Scientist: The target is a bacterial cysteine-rich CPCC domain-containing protein.

Target sequence: MPLHQCPCCDYFSLPTRGEYDICNVCFWEDNGIDVDEPDEYSGPNHMTLREGRQNFLQVGACHPNSVKHVMHVDDRLWLRYRGRTLKT

Starting minibinder: SKREAKLVRAIIRQYGLHELRDELEELEEAVEEGGEEAEKKAEYLLEKLVEALIKEVDGFDEFYEWFRQ

Structure prediction before any mutation:
Amino acid sequence: MPLHQCPCCDYFSLPTRGEYDICNVCFWEDNGIDVDEPDEYSGPNHMTLREGRQNFLQVGACHPNSVKHVMHVDDRLWLRYRGRTLKT
Amino acid sequence: SKREAKLVRAIIRQYGLHELRDELEELEEAVEEGGEEAEKKAEYLLEKLVEALIKEVDGFDEFYEWFRQ
């Protein structure tokens, strides 16, 4: 079953897009916002995507509250990854 | 309820709580089905799964409260 790219961590971890699936790598709740809308506030995540992506880079999860629950770093090696940059 | 079912799935998967798999599948089916009776069943199953997760996963009660804000 094809995995879709998480907008927050860029790992291909989501079973689909826009269905509120929780990314198991960074725990971002996927309400459909993507990298082309980085400053749109995501109510479910309590932040913008830009903030979530920065949090992931800094602490390893989309939010400090999720750090304890995210996928262990070694398990990420089995997932496809393709880094993207946010548009302005 | 859909958001909450997705969270419950993610936590069950992360912590390998295989004993909750059947209840999770039943919850997911009820959420997918929709309608008044299915929503009541989903609410009951979600409540039971959340109670189990509070017992099994350290700090889940506080995390779930934050998640639902």
């Amino acid at each position: 079953m094809p995995l879709h790219q998480c907008p927050c961590c860029d790992y291909f971890s989501l079973p689909t897009r826009g269905e509120y699936d929780i990314c198991n790598v960074c725990f971002w709740e996927d309400n459909g916002i993507d990298v082309d809308e980085p400053d749109e506030y995501s109510g479910p995540n309590h932040m913008t995507l830009r903030e979530g992506r920065q949090n992931f880079l800094q602490v390893g999860a989309c939010h400090p509250n999720s750090v304890k629950h995210v996928m262990h770093v070694d398990d990420r090696l089995w997932l496809r990854y393709r880094g993207r940059t946010l548009k302005t | 309820s859909k958001r909450e079912a997705k969270l419950v799935r993610a936590i069950i998967r992360q912590y390998g709580l295989h004993e909750l798999r059947d209840e999770l599948e039943e919850l997911e089916e009820a959420v997918e089905e929709g309608g008044e009776e299915a929503e009541k069943k989903a609410e009951y199953l979600l409540e039971k799964l959340v109670e189990a997760l509070i017992k099994e996963v350290d700090g889940f009660d506080e995390f779930y409260e934050w998640f639902r804000q």

Colleague: All structures and binding changes here are computed predictions, not measurements.

Scientist: Q14, on the binder's first helix, rests against target H69 and hydrogen-bonds to the V70 backbone. What does Q14→E do?

Colleague: Predicted binding is reduced. Glutamate only grazes target H69, V70 and M71. It lacks the amide's hydrogen-bond donor, which may explain the lost bond.

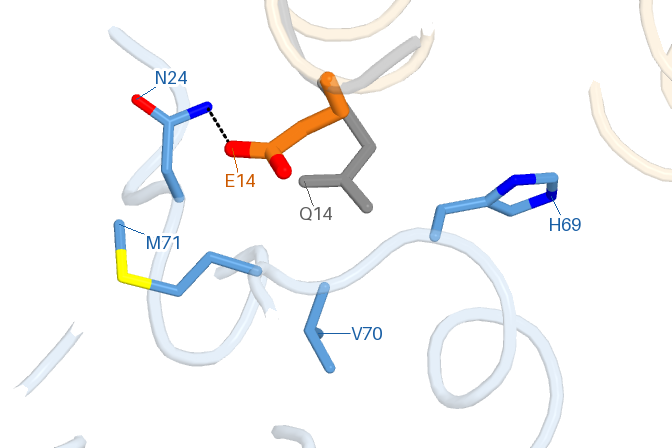
Q14→E near target N24, H69, V70 and M71, with the old side chain gray, the new one orange and target residues blue. Each close-up shows one of several predicted models, with close polar atoms joined by dashes; only those that persist from model to model count as bonds in the text.

Scientist: And R3→Q? This first-helix arginine contacts target Y20 and P44 and forms a salt bridge with E29.

Colleague: It is predicted to diminish binding. Glutamine still meets Y20 and E29, but loses P44 and the salt bridge, so charge and reach probably matter.

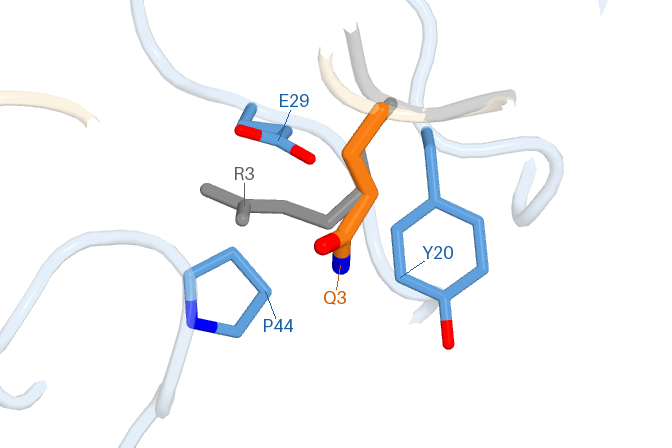
R3→Q beside target Y20, E29 and P44.

Scientist: What about Q14→M, replacing the amide that bonds to target V70?

Colleague: Predicted binding is sharply reduced. Methionine lies against target N24, V70 and M71 without a hydrogen bond, suggesting that nonpolar contact cannot replace polar pairing here.

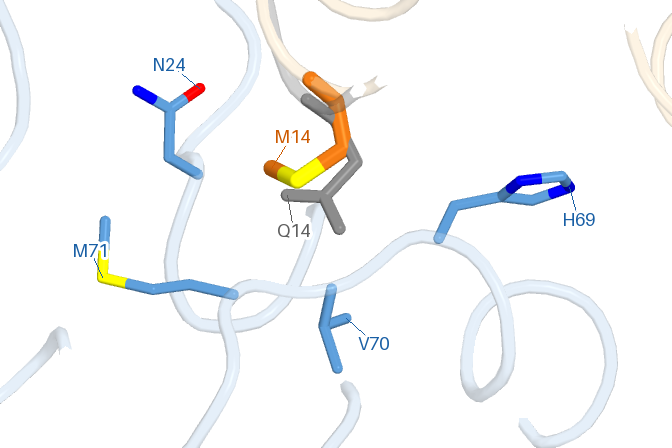
Q14→M beside target N24, H69, V70 and M71.

Scientist: I11, also on the first helix, sits against target F27 and H69. How does I11→M fare?

Colleague: Predicted binding is improved, and this mutant becomes the working design. The partners stay the same, so contacts alone don't explain it. Flexible, unbranched methionine may fit the two rings better.

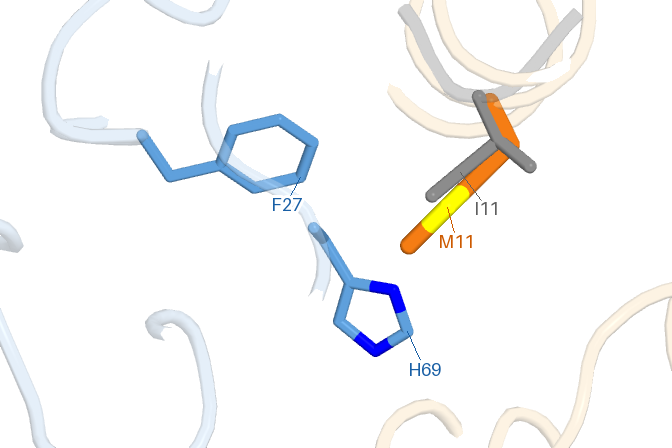
I11→M with target F27 and H69.

Scientist: Binder K6 touches target Y20 and forms a salt bridge with D21. What happens with K6→Y?

Colleague: The substitution is predicted to diminish binding. Tyrosine touches both but cannot supply the charge. Binder R9 picks up D21, while binder K2 loses its bridge to target E19 and R3 loses contacts, so the rearrangement apparently fails to compensate.

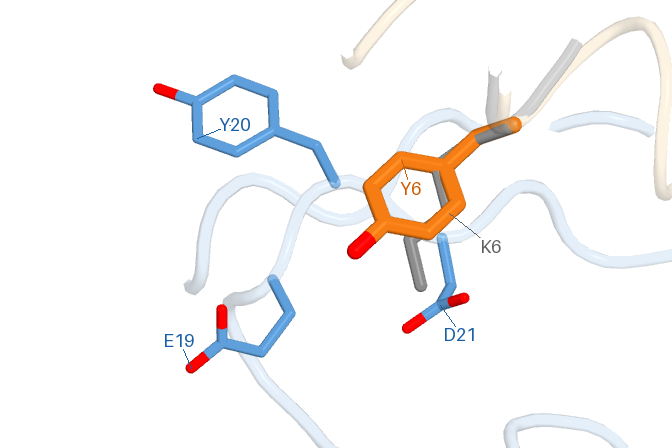
K6→Y near target E19, Y20 and D21.

Scientist: On the binder's fourth helix, W66 lies against target H46, H63 and N65, with a backbone hydrogen bond to H46. What about W66→K?

Colleague: Predicted binding is essentially unchanged, so W66 stays. Lysine trades those contacts for a hydrogen bond to N65, suggesting the large ring is dispensable.

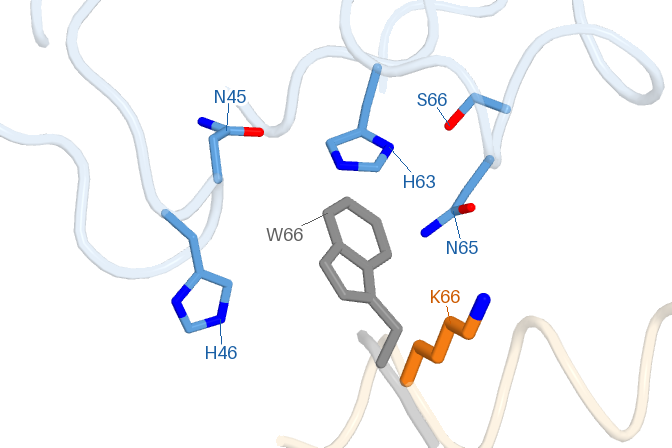
W66→K near target N45, H46, H63, N65 and S66.

Scientist: Binder F63, on that helix, contacts target F27, N65, S66 and H69. Does F63→Y change anything?

Colleague: It is predicted to boost binding and joins M11 in the working design. Tyrosine keeps N65, S66 and H69 but loses F27. Its hydroxyl may suit the polar surroundings, though no new hydrogen bond accounts for the gain.

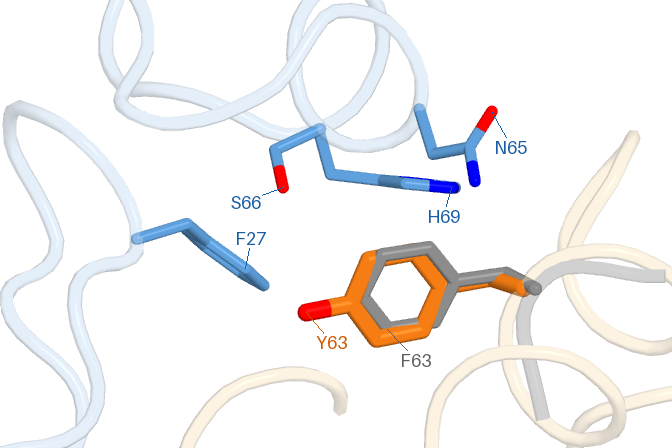
F63→Y with target F27, N65, S66 and H69.

Scientist: L7, on the binder's first helix, leans on target I22. What does L7→F give?

Colleague: A large reduction in predicted binding. Phenylalanine hardly reaches I22, perhaps because the rigid ring fits poorly where leucine sat.

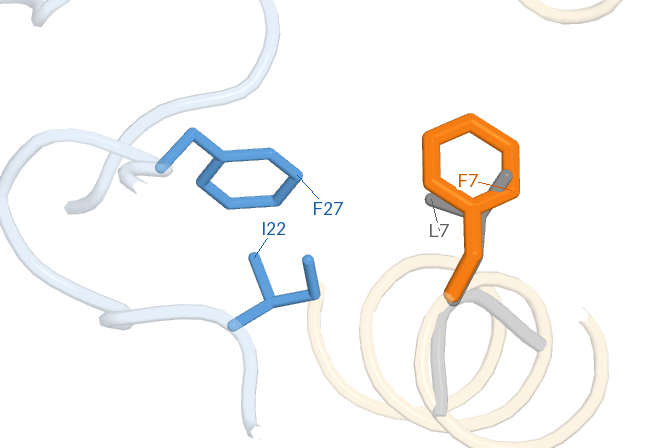
L7→F near target I22 and F27.

Scientist: And Y63→H, where the binder's tyrosine meets target N65, S66 and H69?

Colleague: Predicted binding is reduced. Histidine keeps S66 and H69 and hydrogen-bonds to the N65 backbone, but its smaller ring probably covers this surface less well.

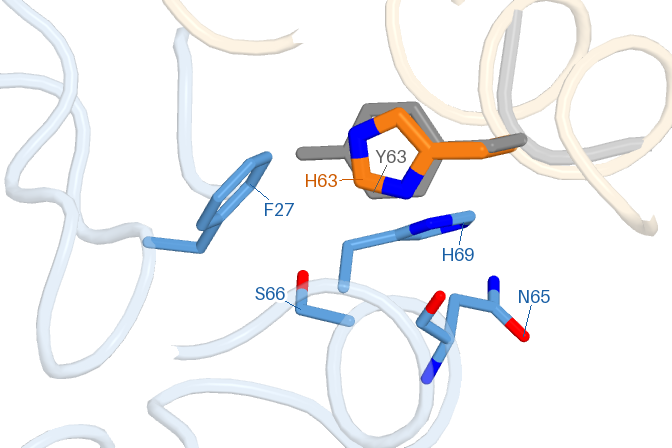
Y63→H with target F27, N65, S66 and H69.

Scientist: How about R3→K? The arginine bridges to target E29 and touches Y20 and P44.

Colleague: That is predicted to diminish binding greatly. Lysine keeps Y20 and P44 but loses E29. Charge alone seems insufficient, and arginine's longer reach and forked tip likely secure the bridge.

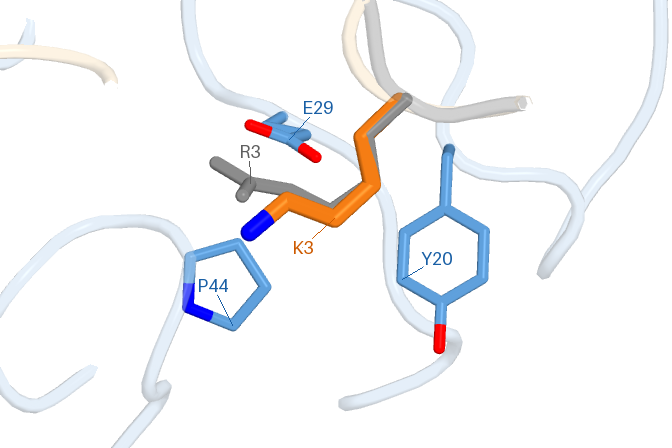
R3→K beside target Y20, E29 and P44.

Scientist: Consider L7→Q + Q14→M + D58→L + F67→H. Binder L7 touches target I22, Q14 now bonds to the H69 backbone, loop residue D58 forms a salt bridge with K68, and fourth-helix F67 grazes I22, E29 and H46.

Colleague: Predicted binding is greatly reduced, and no reliable binding arrangement emerges. Q14→M was already unfavorable alone, and removing the K68 bridge may add to that, but the effects cannot be separated.

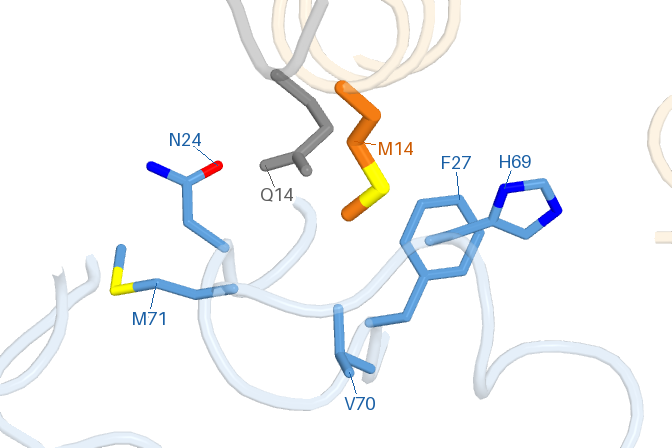
Q14→M near target N24, F27, H69, V70 and M71.

Scientist: Near the binder's N-terminus, K2 forms a salt bridge with target E19. What does K2→L do?

Colleague: It leaves predicted binding about the same, and K2 is retained. Leucine only brushes target E19 and Y20, so that bridge probably contributes little.

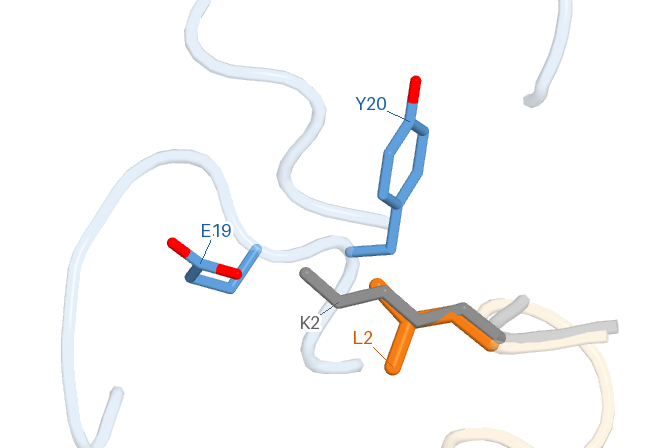
K2→L near target E19 and Y20.

Scientist: First-helix Y15 hydrogen-bonds to target H69 and the K68 backbone. What about Y15→W?

Colleague: Predicted binding is much reduced. Tryptophan keeps the H69 bond but loses K68. Tyrosine's hydroxyl seems placed to serve both partners in a way the indole cannot.

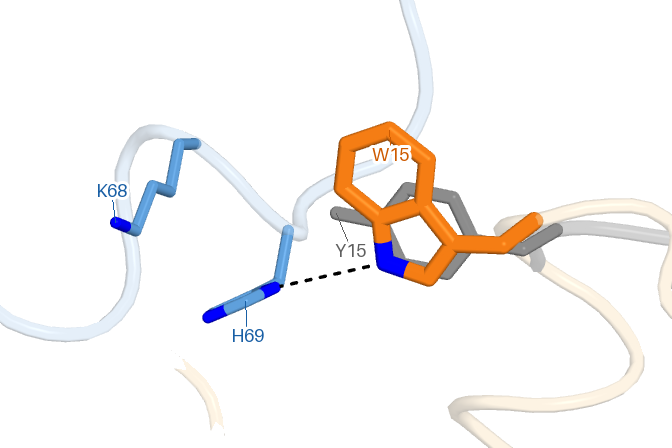
Y15→W with target K68 and H69.

Scientist: How does A5→V + R13→E + Q14→N + R21→M fare? Binder A5 and second-helix R21 have no lasting target contacts, R13 grazes target N24, and Q14 rests on H69 and bonds to its backbone.

Colleague: The mutant is predicted to boost binding, and all four substitutions enter the working design. Binder E13 hydrogen-bonds to target N24. N14 bonds to N24's side chain and the N24 and H69 backbones, and touches M71. Binder V5 and M21 make no steady contact, while Y63 regains target F27. The polar network is a plausible cause, but no single substitution can be credited.

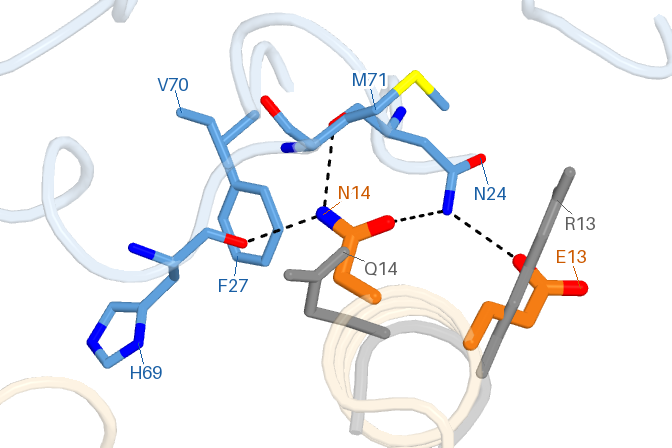
Q14→N and R13→E near target N24, F27, H69, V70 and M71.

Scientist: F60, on the binder's fourth helix, just brushes target H69. And F60→M?

Colleague: Predicted binding is effectively unchanged, so F60 remains. Methionine has no persistent target contact, consistent with a peripheral position.

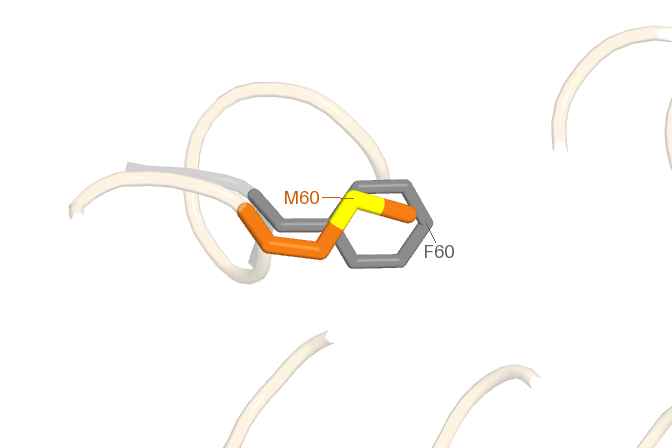
F60→M, with no target residue close enough to be drawn.

Scientist: Take E13→K + N14→E + F60→W + F67→M. Binder E13 and N14 bond to target N24, N14 also to the H69 backbone, F60 grazes H69, and F67 touches E29.

Colleague: Predicted binding is severely reduced, with no dependable placement on the target. Disrupting the bonds around N24 could be responsible, and glutamate at 14 was unfavorable before, but the other substitutions may contribute.

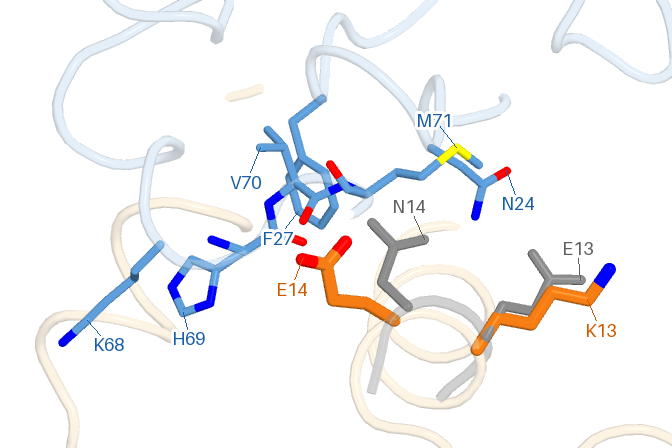
N14→E and E13→K, laid onto the earlier design's pose, near target N24, F27, K68, H69, V70 and M71.

Scientist: What about F60→Y, at the ring that skims target H69?

Colleague: Again, predicted binding hardly changes, and F60 stays. Tyrosine finds no steady target partner, so its hydroxyl seems to add nothing.

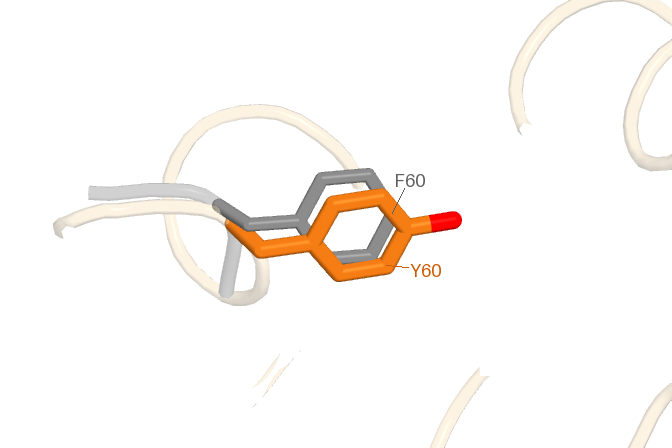
F60→Y, with no target residue near enough to be shown.

Scientist: And L7→V + N14→S + V57→Y + Q69→M? Binder L7 touches target I22, and N14 bonds to N24 and H69. In the binder's loops, V57 grazes target H69 and Q69 grazes target H46.

Colleague: Together they are predicted to diminish binding markedly. Binder V7 still touches I22, Y57 has no steady contact, and M69 only brushes H46. S14 keeps the H69 backbone bond but loses N24 and M71, a plausible cause that this mutant doesn't isolate.

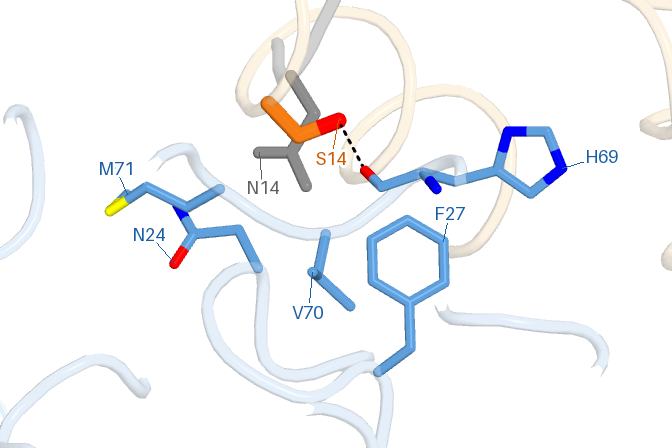
N14→S near target N24, F27, H69, V70 and M71.

Scientist: Which design comes out best overall?

Colleague: The one carrying A5→V + I11→M + R13→E + Q14→N + R21→M + F63→Y. Its predicted binding is greatly improved over the start, and its interface is modelled with confidence.

Final sequence: SKREVKLVRAMIENYGLHELMDELEELEEAVEEGGEEAEKKAEYLLEKLVEALIKEVDGFDEYYEWFRQ

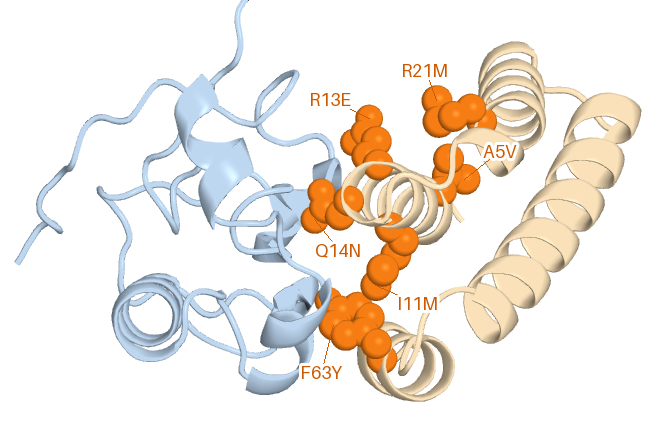
The final complex, with the target pale blue, the binder pale orange and side chains that differ from the start as orange spheres.

Scientist: So what does this target want from a binder?

Colleague: The predictions favor a first helix offering arginine at 3 for target E29, lysine at 6 for D21, leucine at 7 for I22, and methionine at 11 against F27 and H69. Further along, they favor tyrosine at 15 for target K68 and H69, and a hydrogen-bond donor at 14. Asparagine there, with glutamate at 13, engages target N24, though that pair's support comes only from combined substitutions. On the fourth helix, tyrosine at 63 suits target F27, N65, S66 and H69.

Binder positions 2, 60 and 66 tolerate the replacements tried. The predictions argue against lysine or glutamine at 3, tyrosine at 6, a bulky ring at 7, glutamate or methionine at 14, tryptophan at 15 and histidine at 63.